# Mutations in a minibinder against a MarR-type protein from Gluconobacter

The target is a Gluconobacter protein containing a MarR-type helix-turn-helix domain, and the sequence used here may be only part of it. The site is mostly helical, a surface of aliphatic and aromatic side chains with several charged residues.

Target sequence: MAVHYNSSILRDSSFHDMGLTFHVLRLSSLWRAQLDRLLRPEGMTLATMRPMAYLMVMGNGMKQSDLASVMGVDSSALVRVLDHLGREGLISRKPDPQDRRSNLLVLTEAGCERCRQFHRIAADLEARLTEGLPSDAVAMIRSQLGTMEGKFSLSGFSFP

Starting binder, 63 residues in three helices: MSEDERKLMKFYMSIFIMDLANNYGGKMTYSQMEKLRDEFMEEHGSKEELGMFFRNLIKYLQS

The two are predicted to dock like this:
């Protein structure tokens, strides 16, 4: 998403009158780009880590169809990512004890270690970005962002 | 589970609930899911209980 800078807007208000919009959008983009740069040398991308995050939480395994549904992604796109993860030895399949016609996707030991690596990288980046901020300021930022997120209601309310 | 393992699980729960809020945004906000996550981690701590918690949350969101 790109912020449109109109010369009329800049003349009628200071850059500071754009408030949080510009900074939130820029920070999100910069943070994502930096995280991706840190992950790439380790053979990780956000795209490949996403299904692994679900499998880390759902330790007993997930059916591929359930994973696609929860992730909100196309089954064919998920197949490619899962095939890649399988070839790298990061996931495996085991028979579902409650449905012998299907398999559950699970993380391997290597997959779990990859998740630990990702967490260390993400945590180190966040620590660097918040370095020098008072801990109560960090807590306040998190709280207020949560408040603003809540205004985008799960019931589908939208801005007019 | 160990304190390190709890931190790791909490991190991945945060990623999970962020996606759930984005994909099933009609029933629960991210902040509401965070509160449920924190209450669950305070009262429980096993990976088996965690998996069940999220299966039930997903069923609720999909209903």
């Amino acid at each position: 998403m790109a912020v449109h800078y109109n010369s009329s807007i800049l003349r009628d208000s200071s850059f500071h009158d754009m408030g949080l919009t510009f900074h939130v959008l820029r920070l999100s983009s910069l943070w994502r780009a930096q995280l991706d740069r840190l992950l790439r040398p380790e053979g990780m991308t956000l795209a490949t880590m996403r299904p692994m995050a679900y499998l880390m939480v759902m330790g007993n395994g997930m059916k591929q169809s359930d994973l696609a549904s929860v992730m909100g992604v196309d089954s064919s796109a998920l197949v490619r990512v899962l095939d890649h993860l399988g070839r790298e030895g990061l996931i495996s399949r085991k028979p579902d004890p409650q449905d012998r016609r299907s398999n559950l996707l699970v993380l391997t030991e290597a997959g779990c270690e990859r998740c630990r690596q990702f967490h260390r990288i993400a945590a180190d980046l966040e620590a660097r970005l918040t370095e020098g901020l008072p801990s109560d300021a960090v807590a306040m930022i998190r709280s207020q962002l949560g408040t603003m997120e809540g205004k985008f209601s799960l019931s589908g309310f939208s801005f007019p | 589970m160990s304190e390190d393992e709890r931190k790791l699980m909490k991190f991945y729960m945060s990623i999970f609930i962020m996606d759930l809020a984005n994909n099933y945004g009609g029933k629960m906000t991210y902040s509401q899911m965070e509160k449920l996550r924190d209450e669950f981690m305070e009262e429980h701590g096993s990976k088996e209980e965690l998996g069940m918690f999220f299966r039930n949350l997903i069923k609720y969101l999909q209903s």

The binder's first helix lies across two target segments, Arg50 to Met58 and Cys115 to Ala122. Its second helix approaches target Arg142, and its third meets the target around Val57 and Val70. None of these binders has been made or assayed, so all structures and outcomes are computed. Each mutant is built on and compared with the current lead, the best design up to that point.

1. With serine in place of Phe11, predicted affinity is lower, and the starting design remains the current lead. The phenylalanine projects from the first helix onto target Phe118, His119 and Ala122. The mutant cannot be placed reliably on the target, but a small polar side chain would presumably leave that patch uncovered.

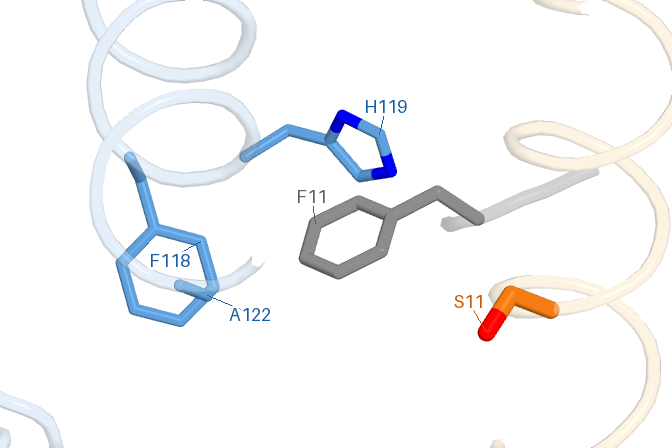
Serine (orange) in place of binder Phe11 (gray), with target Phe118, His119 and Ala122 in blue. Only one of the repeated predictions is pictured each time, with dashes for its possible hydrogen bonds; the text follows the consensus of the predictions, so the two can differ.

2. Leucine in place of Gln62 leaves predicted affinity about the same and is not kept. This third-helix position trades a hydrogen bond to target Ser69 for a glancing contact, and binder Phe16 loses its packing against target Val70. The hydrogen bond appears to be worth little.

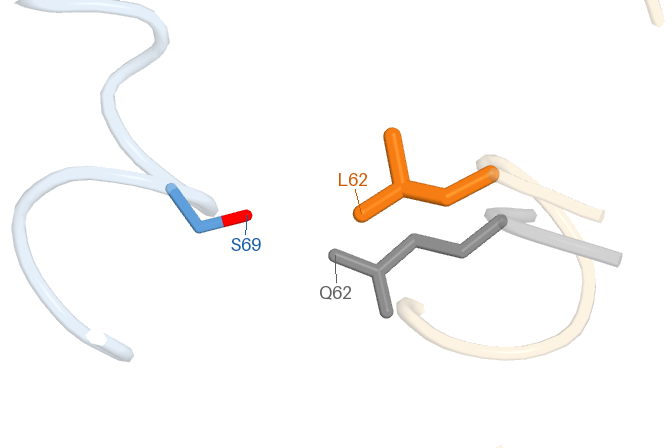
Leucine in place of binder Gln62, beside target Ser69.

3. Tryptophan in place of Gly25 has a neutral predicted effect, so glycine stays. The glycine, in the first helix, grazes target Ser153, and the tryptophan only grazes target Phe152. The large ring seems to find nowhere to bury itself.

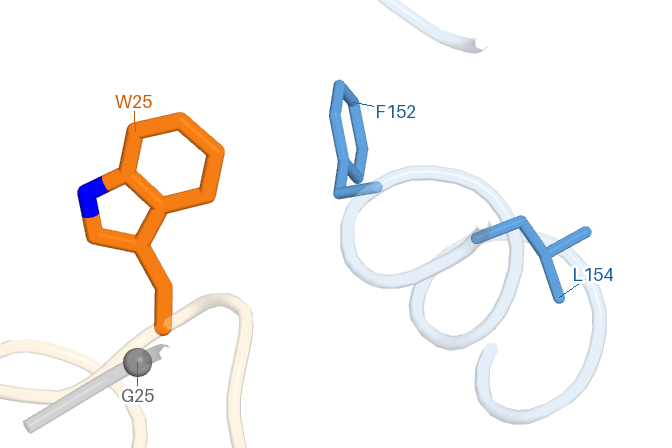
Tryptophan in place of binder Gly25, with target Phe152 and Leu154.

4. Arginine in place of Asn23 gives higher predicted affinity, and this mutant becomes the current lead. From the first helix, the asparagine hydrogen-bonds to the backbone of target Val70 and Met71, whereas the arginine lies against Gly72 in the adjoining target loop. Binder Met9 also loses contact with target Met56. Longer reach may help, but these contacts do not readily explain the gain.

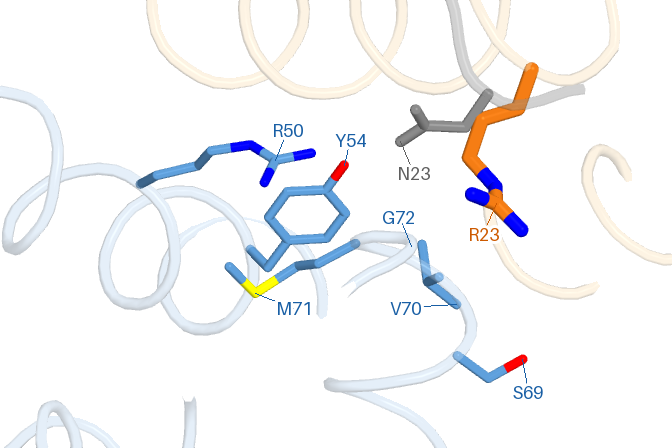
Arginine in place of binder Asn23, with target Arg50, Tyr54 and Ser69 through Gly72.

5. For leucine in place of Phe54, predicted affinity is essentially unchanged, and the mutation is set aside. Both side chains pack from the third helix onto target Val57. The leucine also reaches target Met58, and binder Met9 regains target Met56, so extra contacts need not mean a better design.

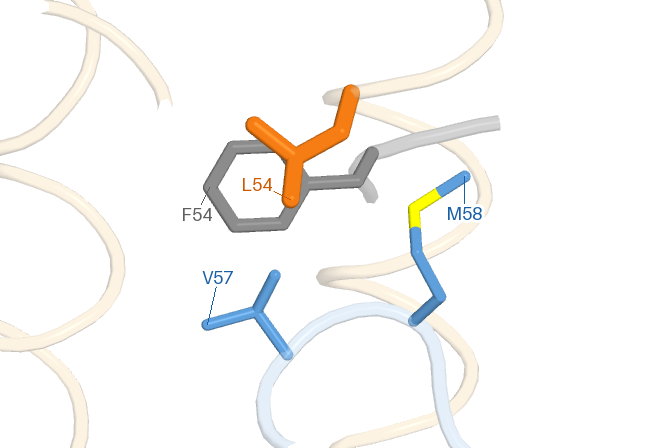
Leucine in place of binder Phe54, with target Val57 and Met58.

6. Phenylalanine in place of Leu50 makes no appreciable difference to predicted affinity, and the current lead stands. Either residue at this third-helix position merely brushes target Val57, probably too lightly for its shape to matter.

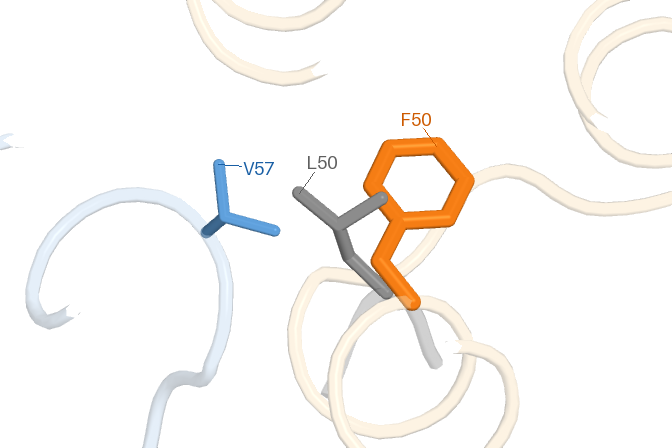
Phenylalanine in place of binder Leu50, near target Val57.

7. This mutant combines leucine in place of Phe11, lysine in place of Leu20 and tyrosine in place of Phe54. Predicted affinity is far lower, and all three are dropped. In the current lead, Phe11 covers target Phe118, His119 and Ala122, Leu20 skims target Val70, and Phe54 rests on target Val57. The mutant has no dependable modelled placement. Loss of the Phe11 ring is a reasonable suspect given the serine result, but the new charge or hydroxyl could contribute.

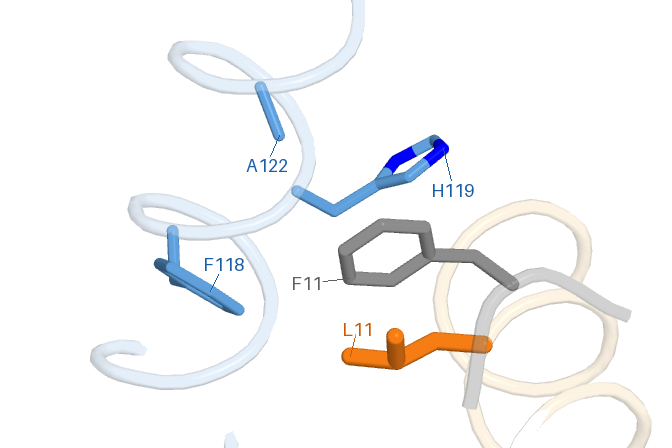
Leucine in place of binder Phe11, overlaid on the earlier design's pose, with target Phe118, His119 and Ala122.

8. With histidine in place of Phe11, the predicted effect is strongly negative, so phenylalanine is retained. The complex is again too uncertain to show new contacts. Histidine is aromatic but smaller and more polar, which suggests that target Phe118, His119 and Ala122 call for a large hydrophobic face as well as a flat one.

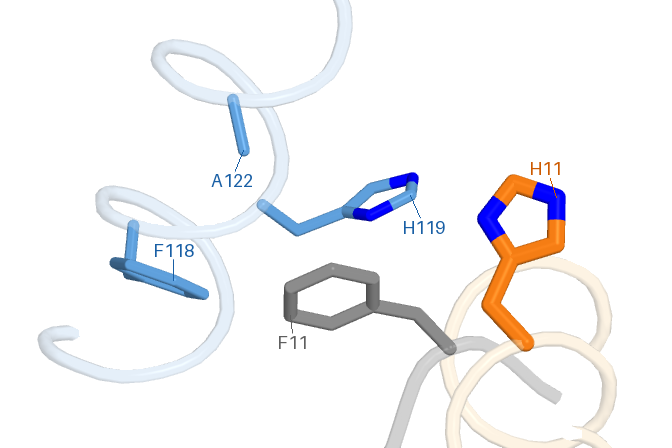
Histidine in place of binder Phe11, with target Phe118, His119 and Ala122.

9. Isoleucine in place of Phe16 makes predicted affinity much higher and is carried forward. The phenylalanine packs on target Tyr54, Val57 and Met58. The isoleucine keeps the first two and exchanges Met58 for target Ala53. Elsewhere, binder Met9 meets target Met56, while binder Thr29 packs on target Glu149 and binder Tyr30 makes a backbone hydrogen bond to it. Binder Asp19 stops packing on target Tyr54. Such scattered changes suggest that a more compact side chain lets the first helix and the following loop settle better.

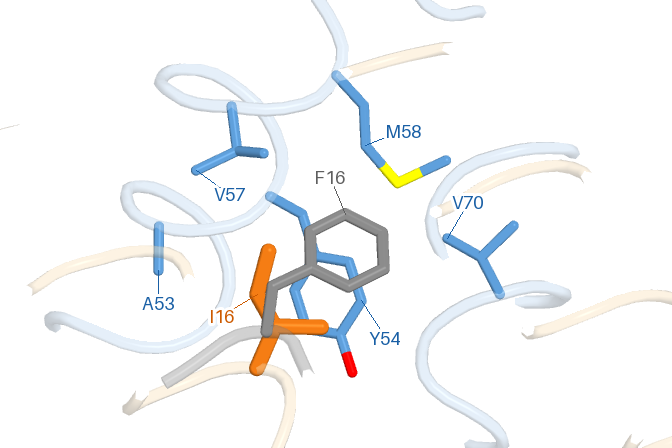
Isoleucine in place of binder Phe16, among target Ala53, Tyr54, Val57, Met58 and Val70.

10. Tyrosine in place of Leu50 leaves predicted affinity about level, and the current lead is unchanged. Like leucine and phenylalanine, tyrosine makes only marginal contact with target Val57, as one would expect at the rim of an interface.

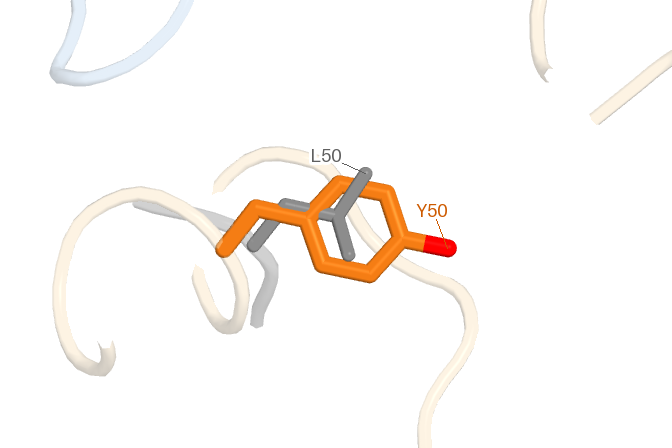
Tyrosine in place of binder Leu50, with no target residue near enough to draw.

11. Methionine in place of Leu8, phenylalanine in place of Tyr30 and alanine in place of Gly51 together have a neutral predicted effect, and none is kept. In the first helix, methionine covers the same target Met56, Arg116 and His119 as leucine. Binder residue 30 bonds to target Glu149 through its backbone, which needs no tyrosine hydroxyl. The alanine adds packing on target Met58, and binder Arg23 shifts from near target Arg50 onto target Gly72, without net benefit.

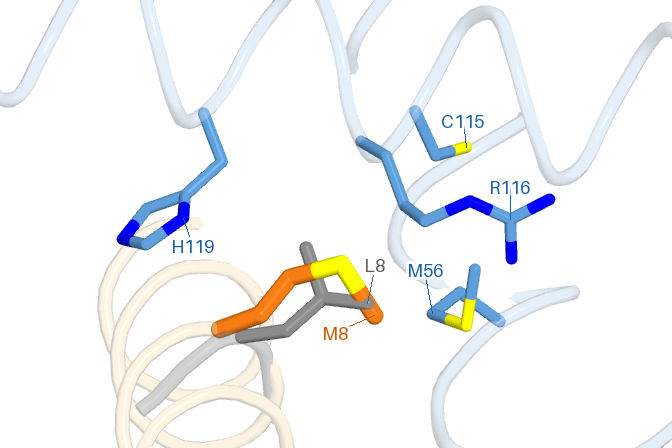
Methionine in place of binder Leu8, with target Met56, Cys115, Arg116 and His119.

12. This mutant has leucine in place of Tyr12, tyrosine in place of Leu50 and methionine in place of Phe54. The predicted effect is positive, and all three enter the current lead. Binder Tyr12 spans target Met49, Ala53, Met56, Cys115 and Phe118, and hydrogen-bonds to the Cys115 backbone. Leucine gives up that bond and packs on target Ala53, Met56, Val57 and Cys115. Binder Met54 still rests on target Val57, which binder Tyr50 only brushes. Binder Leu8 gains target Cys115, binder Met9 loses target Met56, and binder Arg23 leaves the like charge of target Arg50 for target Gly72. Tyrosine at 50 is neutral alone, but the credit cannot be assigned to any one mutation.

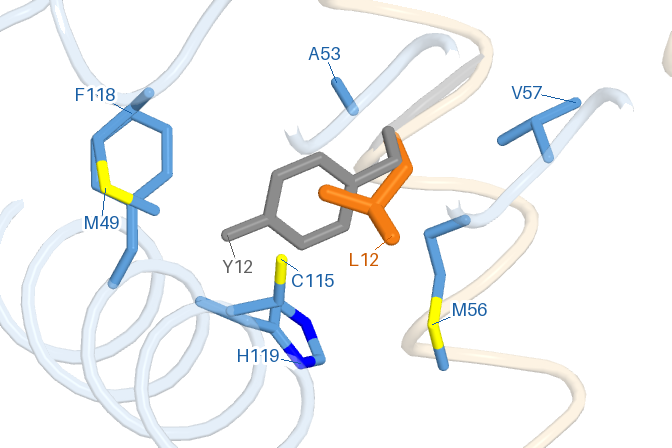
Leucine in place of binder Tyr12, with target Met49, Ala53, Met56, Val57, Cys115 and Phe118.

13. With arginine in place of Lys7, tyrosine in place of Leu12 and serine in place of Thr29, predicted affinity hardly moves, and the current lead stays. Either basic residue just grazes target His119. The tyrosine recovers its earlier contacts, including the bond to target Cys115, while the serine loses threonine's packing on target Glu149. Also lost are the contacts of binder Leu8, Arg23 and Tyr30 with target Cys115, Gly72 and Glu149, respectively. Gains and losses may cancel, so leucine is not clearly preferable at position 12.

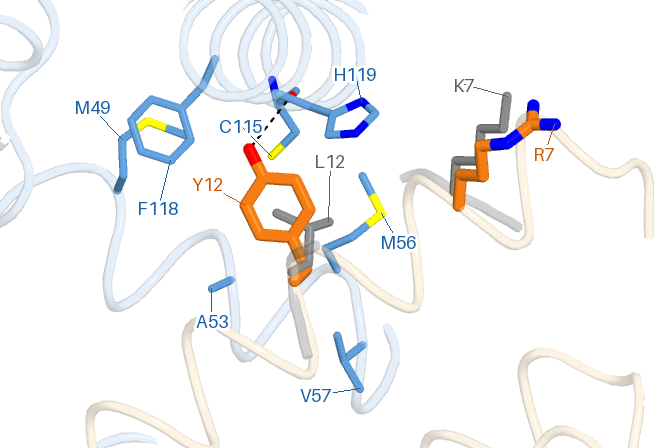
Tyrosine in place of binder Leu12 and arginine in place of Lys7, with target Met49, Ala53, Met56, Cys115, Phe118 and His119.

14. Isoleucine in place of Leu12 gives much the same predicted affinity and is not adopted. Both isomers pack on target Ala53, Met56, Val57 and Cys115. Binder Leu8 and Met9 pick up target Met56 as Leu8 releases target Cys115, so this hydrophobic patch seems to accommodate either shape.

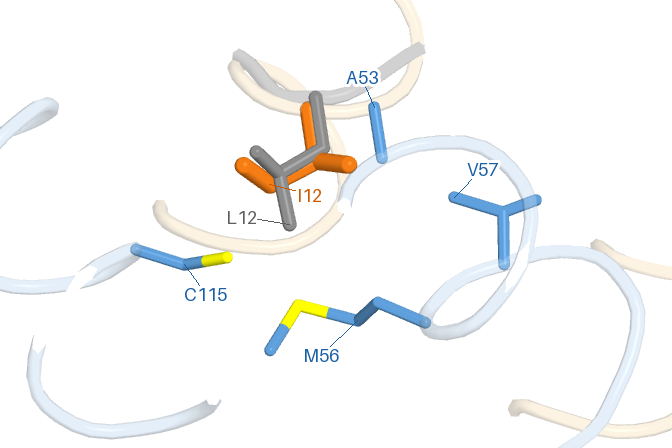
Isoleucine in place of binder Leu12, with target Ala53, Met56, Val57 and Cys115.

15. For methionine in place of Leu8, glycine in place of Ser14 and phenylalanine in place of Tyr30, the predicted effect is negligible, and none is carried forward. Methionine adds target Met56 to leucine's contacts with target Cys115, Arg116 and His119. Binder position 14 has no persistent partner on the target either way, and Phe30 preserves the backbone bond to target Glu149. Binder Leu12 gains target Phe118, while binder Gln62 loses its bond to the backbone of target Ser69.

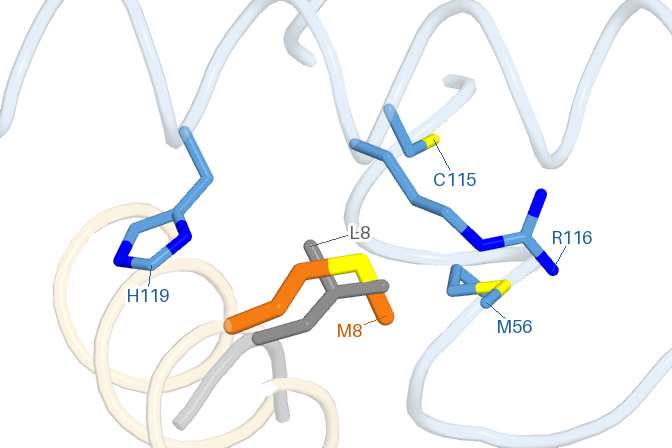
Methionine in place of binder Leu8, beside target Met56, Cys115, Arg116 and His119.

16. Lysine in place of Arg55 leaves predicted affinity about where it is, so arginine stays. Both reach from the third helix to pack on target Met58 and hydrogen-bond to its backbone. An aliphatic stem ending in a hydrogen-bond donor apparently serves in either form.

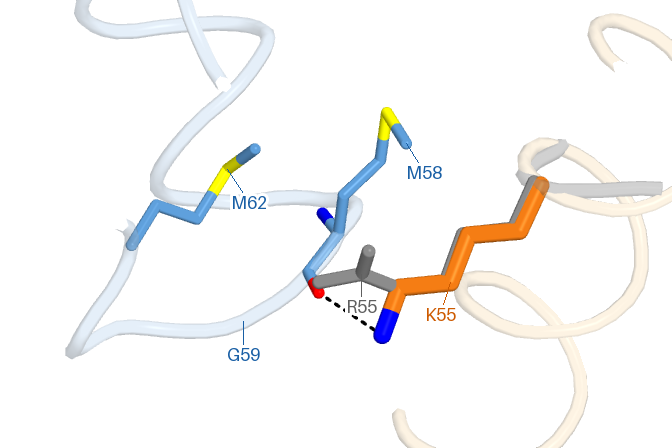
Lysine in place of binder Arg55, with target Met58, Gly59 and Met62.

17. Tyrosine in place of Leu8, glutamine in place of Phe11 and leucine in place of Ile16 give far lower predicted affinity, and the mutant is discarded. The tyrosine packs on target Met56, Arg116 and His119 and bonds to the backbone of target Cys115 and Arg116. The leucine keeps isoleucine's partners. The glutamine, however, holds only target His119, abandoning Phe118 and Ala122. Binder Leu12, Met13 and Ile15 also lose target Cys115, Val57 and Ala53, respectively, although binder Asp19 gains packing on target Tyr54 and binder Gln62 a bond to target Ser69. Loosening of the first helix without Phe11 would fit the earlier mutants, but this one does not isolate that cause.

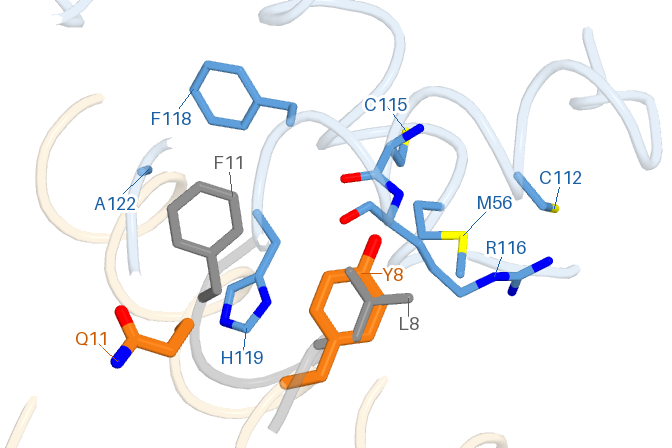
Tyrosine in place of binder Leu8 and glutamine in place of Phe11, with target Met56, Cys115, Arg116, Phe118, His119 and Ala122.

The best design overall is mutant 12, whose predicted affinity is far higher than that of the start and whose interface is modelled with confidence. It differs from the start by Leu12, Ile16, Arg23, Tyr50 and Met54.

Final sequence: MSEDERKLMKFLMSIIIMDLANRYGGKMTYSQMEKLRDEFMEEHGSKEEYGMFMRNLIKYLQS

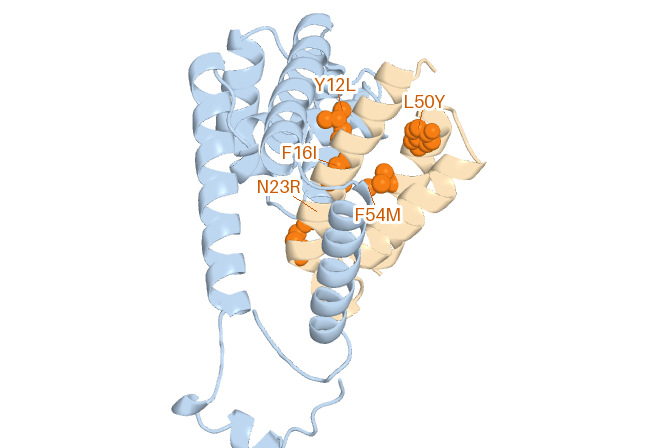
The final complex, with the target pale blue, the binder pale orange and the side chains that differ from the start as orange spheres.

Against this target, the predictions favor a hydrophobic face on the binder's first helix. It has phenylalanine at 11 against target Phe118, His119 and Ala122, and isoleucine rather than phenylalanine at 16 against target Ala53, Tyr54 and Val57. Position 8 accepts leucine or methionine, and position 12 leucine, isoleucine or probably tyrosine. Arginine is favored over asparagine at 23, where in the final model it packs on target Met71 and Gly72 and hydrogen-bonds to target Tyr54 and the backbone of Val70 and Met71.

Around that core, the favored design pairs binder Asp19 with target Arg50, binder Glu34 and Asp38 with target Arg142, and binder residues 29 to 31 with target Glu149, though no mutant tests the salt bridges. The substitutions tried at binder positions 25, 50, 54, 55 and 62 matter little when made singly. The main thing to avoid is a smaller or more polar residue at position 11, since every mutant lacking that phenylalanine has lower predicted affinity.